Designing a minibinder against protein CTLA-2-alpha-like

The target is protein CTLA-2-alpha-like from Styela clava.

Target sequence: MSNKPKVEEWEKNWEAWKVKFDKKYDSAEEEERRHNIWLQNKAKIEEHNKLADAGESTYYQGVNQFADRAEDEPVCGCQHGGLK

Starting binder sequence: SMEEKVARELARDYGIQVNRIIREFRNGRLSEREVERDFGMLVEYIADNAYISPEVRRLLFEEMLRKFREAQ

Predicted starting complex, target first:
């Protein structure tokens, strides 16, 4: 049983995602930058999930509250860790 | 088991972050207790980003510890 997760609307829609996670940005320019990062991360998640659908990966990923963060940004209070 | 396979794949996929924590220990910037804390935080981050079971979470943490011990 693959247990493929259903994709919620807030995983597909930037405005809904911002509401879901109460995102606030300091300027329109910062929001645009974060939105572009979010789109890049969503595309990576979708690509990974295609591999999972094909049996080439053993797990699925999802868009979460940190999807607007770049790979080199701290995410969870881990002061010493980078991201992937 | 399948769960062990998932845990090993995750530890590999997040290997940069695992190896960074190990490197900080080797450079004297982290104690062993802090390595364990940071692995736990990384597991929680991964579990928030991926659909995995509690058993996979546990196995992932143990796999990170195994990699840490092997690096010593």

All structures and binding outcomes here are predictions drawn from a computed model of the interface, not measurements.

1. Binder Asn49, in helix 2, forms a backbone-to-backbone hydrogen bond with target Gly62. What does Asn49Gln do? Prediction: It is expected to help. The same bond persists, while binder Met2 gains packing against target Thr58 and binder Asp38 against target His80, so the longer amide may subtly reseat the binder. This design becomes the reference, the base for further rounds until another outranks it.

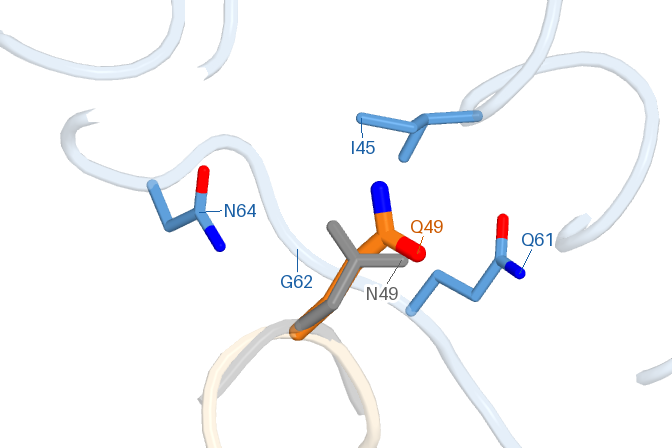
Asn49Gln, with the old side chain gray, the new one orange, and target Ile45, Gln61, Gly62 and Asn64 blue. These views use one predicted model apiece and draw its polar contacts as dashes; the discussion ignores those that don't recur across predictions.

2. Also in helix 2, binder Met41 rests against target Gly77. How does the shorter, polar side chain of Met41Thr fare? Prediction: It ranks about level, and the reference stays. Thr41 lies against target Cys76 instead, apparently an even trade.

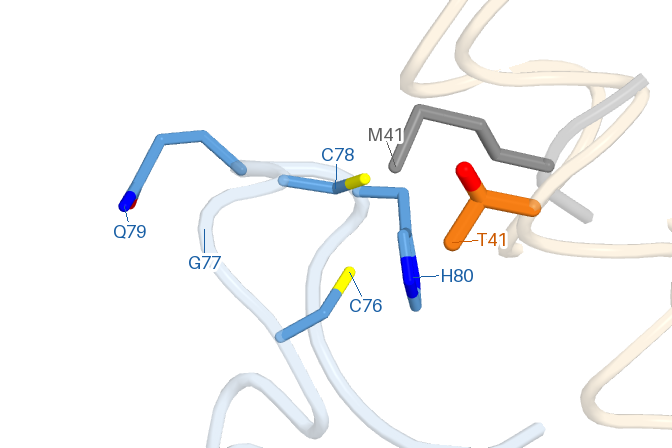
Met41Thr with target residues Cys76 through His80.

3. Binder Val6, in helix 1, contacts target Thr58 and Tyr59. What if Val6Leu accompanies Met41Thr, at the position beside target Gly77? Prediction: The pair is expected to hurt badly. No reliable binding arrangement emerges. Since Met41Thr alone is neutral, suspicion falls on the larger leucine.

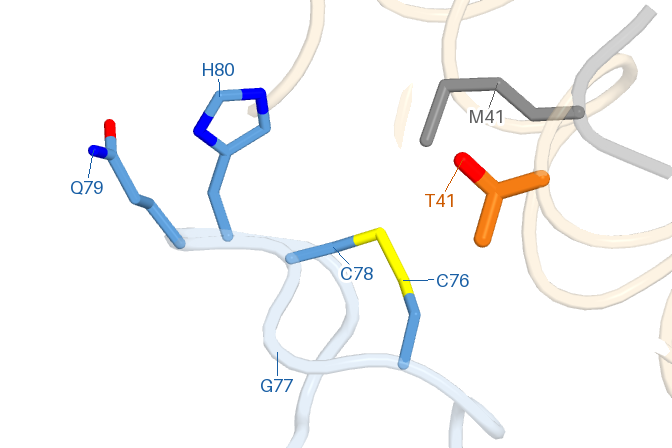
Met41Thr, one of this round's mutations, with target Cys76 through His80.

4. Binder Glu9, in helix 1, hydrogen-bonds to target Ser57 and Thr58, including the latter's backbone, and packs against both and Tyr59. What follows from reversing its charge with Glu9Arg? Prediction: Binding is predicted to weaken greatly, and the binder cannot be placed with confidence. Arginine donates hydrogen bonds where glutamate accepts them, so it probably cannot serve the same partners.

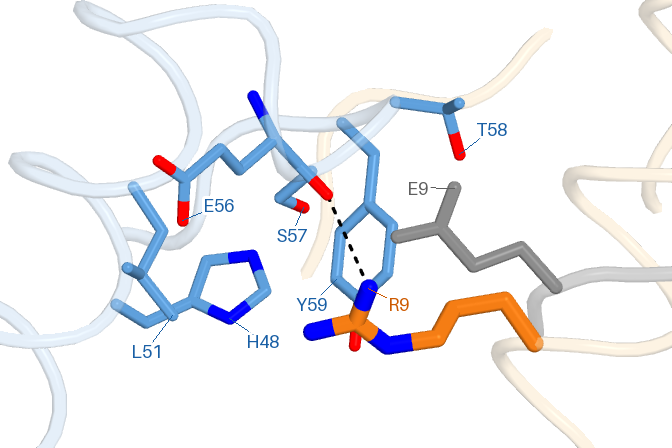
Glu9Arg with target residues including Ser57, Thr58 and Tyr59.

5. Binder Arg37, in helix 2, has no lasting contact with the target. Does Arg37Ser matter? Prediction: Predicted affinity is essentially unchanged, and the mutation is left behind. Serine makes no steady contact either. New contacts elsewhere, with target His80 and Gly82, bring no evident benefit.

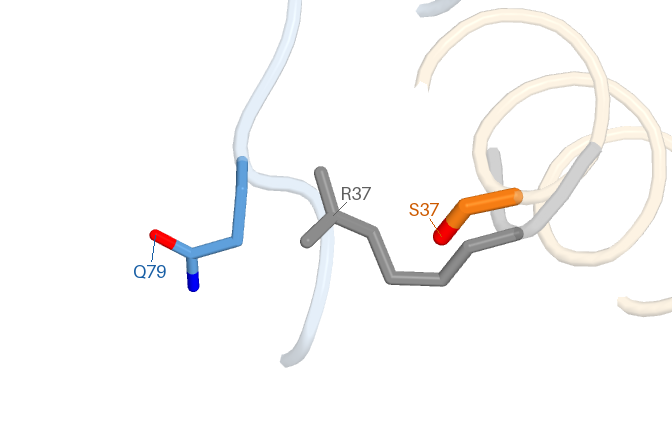
Arg37Ser with target Gln79.

6. What happens when Met41Phe puts an aromatic ring where the binder's methionine meets target Gly77? Prediction: The design ranks about the same, so the reference holds. Phe41 packs against target Cys78 and binder Leu30 reaches target His80, while binder Met2 leaves target Thr58. Position 41 seems to tolerate quite different shapes.

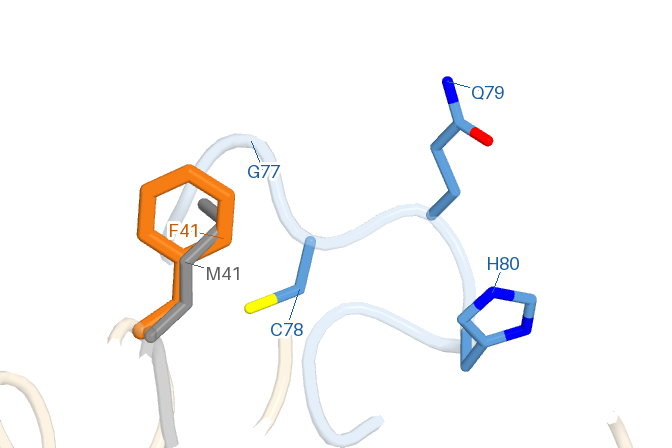
Met41Phe with target Gly77 through His80.

7. Binder Met41 touches target Gly77, binder Gln49 bonds to the backbone of target Gly62, and binder Pro54 and Lys67, in helix 3, lack stable target contacts. How do Met41Lys, Gln49Asn, Pro54Glu and Lys67Leu fare together? Prediction: This is expected to be a weaker binder. Lys41 only grazes target Gln79, Asn49 keeps the backbone bond, and the helix 3 positions remain uninvolved. Undoing round 1 plausibly contributes, though no mutation is isolated here.

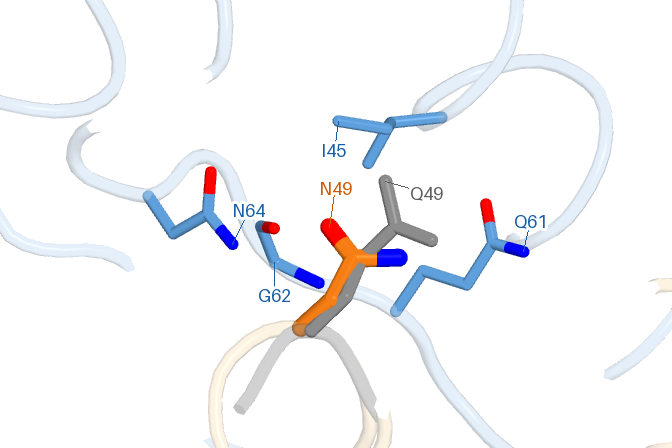
Gln49Asn with target Ile45, Gln61, Gly62 and Asn64.

8. Binder Tyr45, in helix 2, lies against target Val75 and His80, and Ala50, in the binder's following loop, against target Tyr59. What is the effect of Tyr45His with Ala50Ile? Prediction: The design ranks far lower and yields no dependable model of the complex. A smaller, more polar ring may lose packing, or isoleucine may crowd target Tyr59.

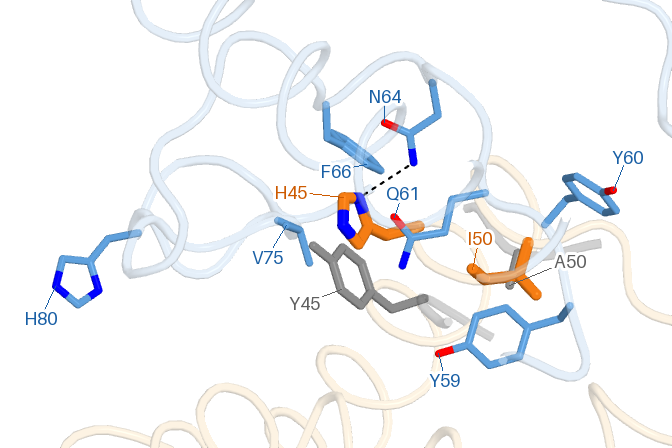
Tyr45His and Ala50Ile with target residues including Tyr59, Phe66, Val75 and His80.

9. What does Val6Leu do alone, where the binder's valine meets target Thr58 and Tyr59? Prediction: Predicted affinity is much lower, and the binder's placement is uncertain. This mutation is enough to account for round 3. The site probably has room for a compact side chain branched near the backbone, but not for leucine's longer reach.

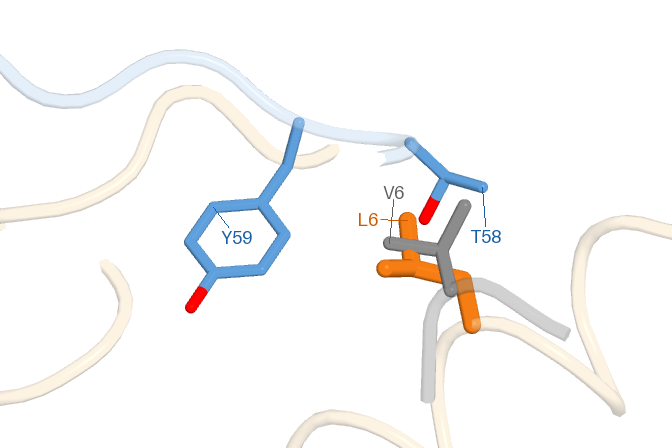
Val6Leu with target Thr58 and Tyr59.

10. In binder helix 1, Val6 contacts target Thr58 and Tyr59, Leu10 leans on that tyrosine, and Tyr14 brushes it and target Gln61. Binder Gln49 bonds to target Gly62. What comes of combining Val6Arg, Leu10Trp, Tyr14Asn and Gln49Leu? Prediction: The set is predicted to weaken binding severely. With no trustworthy complex, the cause is open, though arginine and tryptophan could both overcrowd target Tyr59.

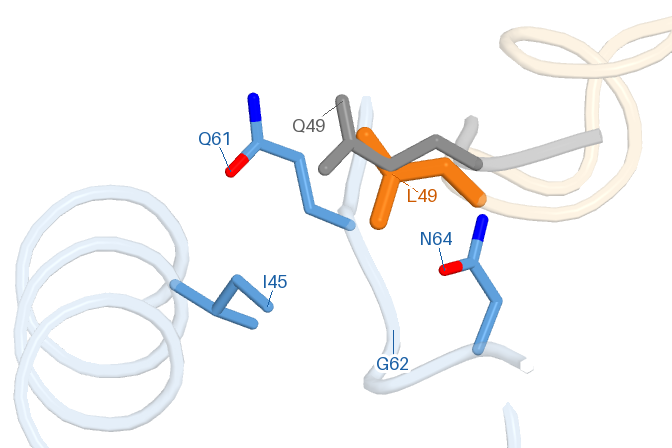
Gln49Leu with target Ile45, Gln61, Gly62 and Asn64.

11. Binder loop residue Tyr51 packs against target Pro5, Tyr60, Gln61 and Gly62, and pairs backbones with that Tyr60. Binder Met2 touches target Thr58, binder Asp38 touches target His80, and binder Asp48 skims target Asn64 through Phe66. How do Met2Val, Asp38Ser, Asp48Glu and Tyr51His fare? Prediction: Together they are expected to hurt. Val2 and Ser38 lose steady contact, Glu48 remains marginal, and His51 keeps the backbone bond but loses target Gly62. Several small packing losses may add up.

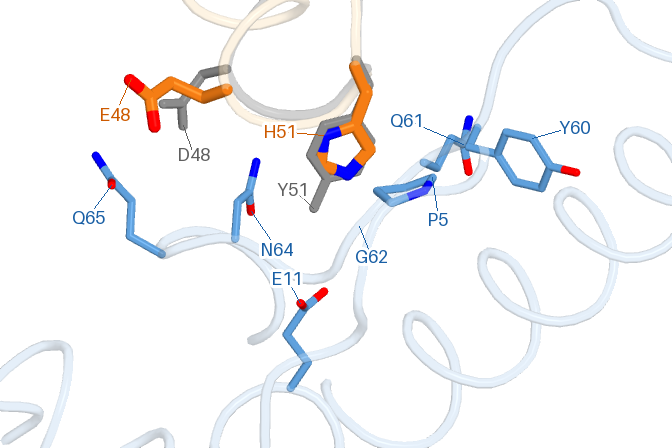
Tyr51His and Asp48Glu with target residues including Pro5, Tyr60, Gly62 and Asn64.

12. Binder Lys5, in helix 1, only just reaches target Thr58. What does Lys5Tyr change? Prediction: It ranks lower. The ring packs against target Thr58, but binder Met2 and Val6 lose that contact, and binder Glu9 loses its bond to target Ser57. Tyrosine appears to displace useful neighbors, a cost that new packing at target His80 does not repay.

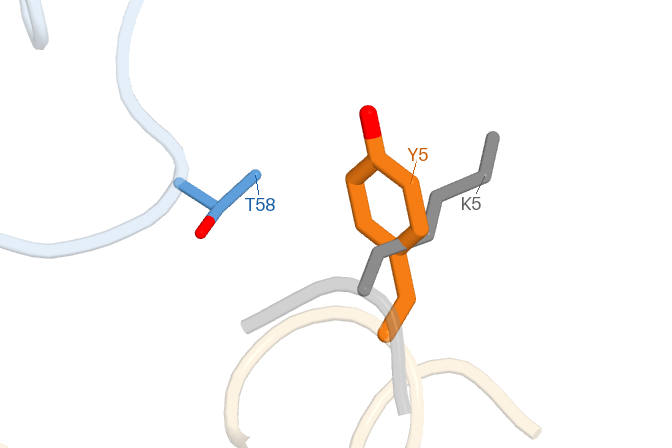
Lys5Tyr with target Thr58.

13. Binder Arg20, in helix 1, lightly contacts target Gly81, Gly82 and Lys84, as binder Asp48, in helix 2, does target Asn64 through Phe66. What about Arg20Ala with Asp48Pro? Prediction: A far weaker binder is expected, with no credible bound position. Proline lacks a backbone NH and may distort the end of helix 2, although losing the arginine could also matter.

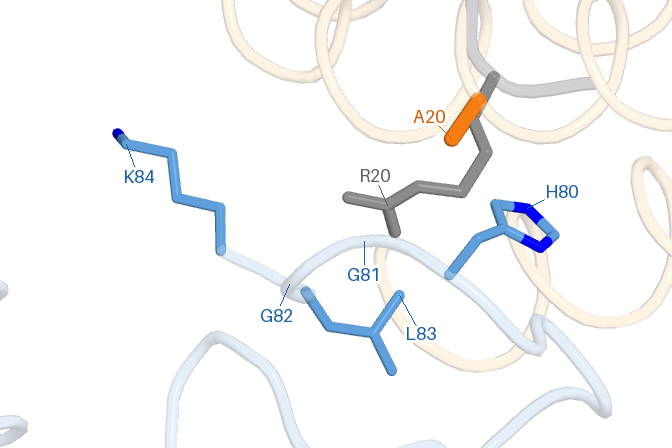
Arg20Ala with target His80 through Lys84.

14. Binder Leu10 sits against target Tyr59, while Ile16, further along binder helix 1, has no consistent target partner. What results from shrinking both with Leu10Ala and Ile16Val? Prediction: Predicted affinity is higher, making this the reference. Ala10 still meets target Tyr59, and Val16 now meets target Glu71. Binder Tyr14 and Gln17 gain hydrogen bonds to target Gln61 and the Glu71 backbone, respectively, though binder Asp38 leaves target His80. Less bulk may let the helix settle closer, but the credit belongs to the pair.

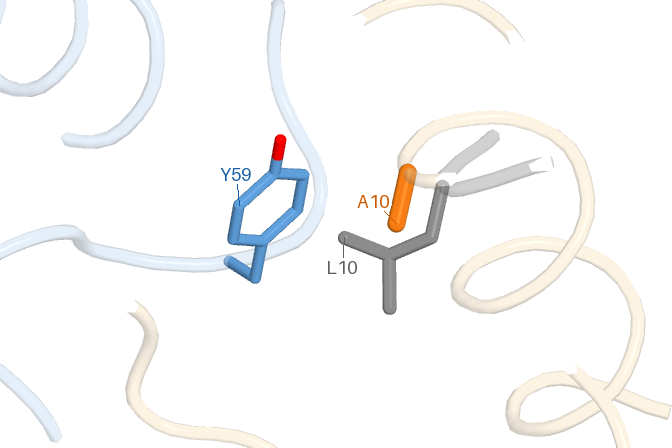
Leu10Ala with target Tyr59.

15. Binder Val6 still packs against target Thr58 and Tyr59. How does Val6Thr, swapping a methyl for a hydroxyl, fare? Prediction: It is predicted to strengthen binding and joins the reference. Thr6 hydrogen-bonds to target Thr58 and stays against Tyr59, although binder Glu9 loses its contacts with target Ser57 and Tyr59. Unlike leucine, threonine preserves valine's shape, which likely lets it add a bond without crowding.

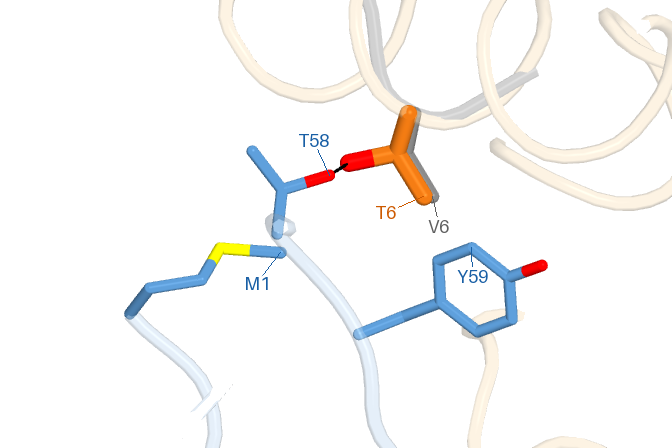
Val6Thr with target Met1, Thr58 and Tyr59.

16. Binder Met41 now touches target His80, and binder Asp48 hydrogen-bonds to target Asn64. Binder Glu34 (helix 2) and Phe61 (helix 3) have no regular target contacts. What do Glu34Asp, Met41Pro, Asp48Ser and Phe61Tyr do together? Prediction: The design ranks higher, and all four enter the reference. Ser48 keeps a bond to target Asn64 and adds one through its own backbone, while binder Gln49 gains packing against target Ile45. Binder Pro41 merely brushes target Cys76, and the other two stay uninvolved. Serine is a plausible contributor, but is not tested alone.

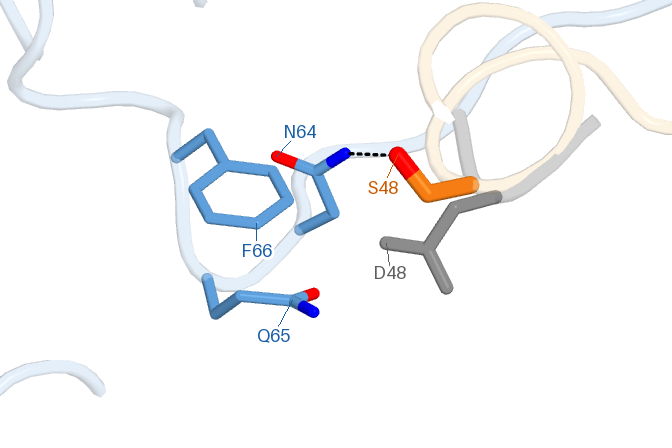
Asp48Ser with target Asn64, Gln65 and Phe66.

17. Binder Met2, in helix 1, rests on target Thr58, and binder Ser48 bonds to target Asn64 through backbone and side chain. Where do Met2Gln and Ser48Arg lead? Prediction: They are expected to hurt greatly. Gln2 hardly reaches target Thr58, and Arg48 retains only the backbone bond. These losses seem to outweigh new hydrogen bonds elsewhere, to target Glu71 and His80.

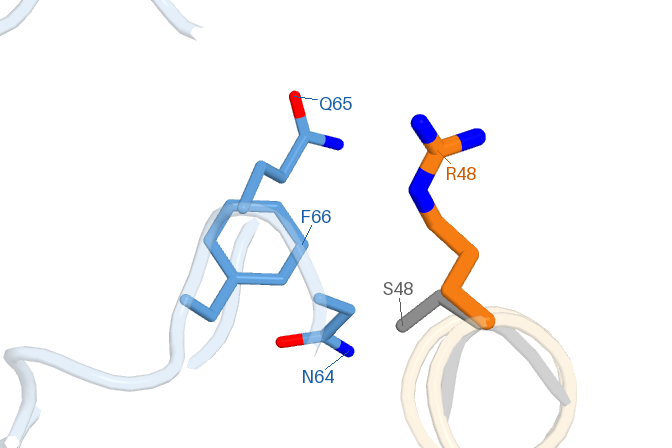
Ser48Arg with target Asn64, Gln65 and Phe66.

18. Neither Arg37 nor Phe39, in binder helix 2, steadily engages the target. What is the effect of Arg37Glu with Phe39Leu? Prediction: Expected binding is about the same, and the reference stands. Glu37 hydrogen-bonds to target His80, while Leu39 finds no lasting target partner. As in round 5, an added bond to that histidine seems to count for little.

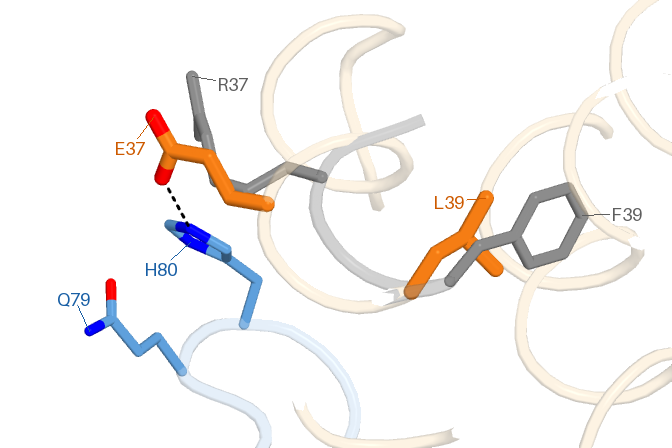
Arg37Glu and Phe39Leu with target Gln79 and His80.

The best design comes from round 16 and ranks far above the start, with a confidently predicted interface. It carries Val6Thr, Leu10Ala, Ile16Val, Glu34Asp, Met41Pro, Asp48Ser, Asn49Gln and Phe61Tyr.

Final binder sequence: SMEEKTAREAARDYGVQVNRIIREFRNGRLSERDVERDFGPLVEYIASQAYISPEVRRLLYEEMLRKFREAQ

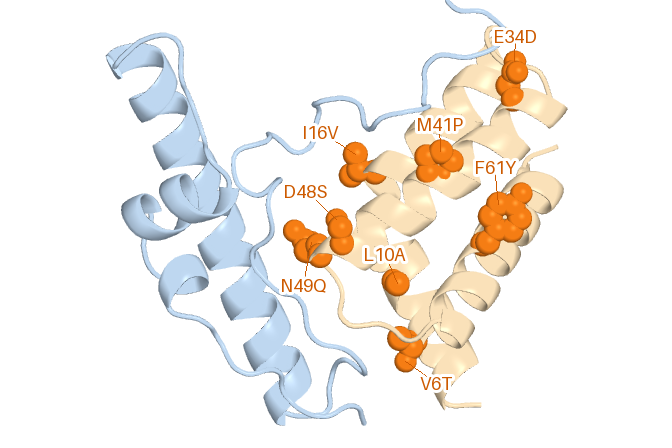
The final complex, with the target pale blue, the binder pale orange and side chains that differ from the start as orange spheres.

The predictions favor a close fit of binder helix 1 against target Thr58 and Tyr59. That means a compact, hydrogen-bonding threonine at binder position 6 and glutamate at 9, with the smaller Ala10 and Val16 supported as a pair. Binder Asp13 also bonds to target Tyr59, though its importance is untested.

A second anchor appears to be the end of binder helix 2 and the following loop. Glutamine is favored at 49, pairing backbones with target Gly62. Combined mutations suggest, less firmly, a small polar residue at 48 for target Asn64, alanine at 50 against target Tyr59, and tyrosines at 45 and 51 for broad packing.

The predictions argue against larger side chains at binder position 6, tyrosine at 5 and arginine at 9, and more tentatively against proline or arginine at 48. Positions 37 and 41 look permissive, and extra contacts with target His80 alone offer little predicted gain.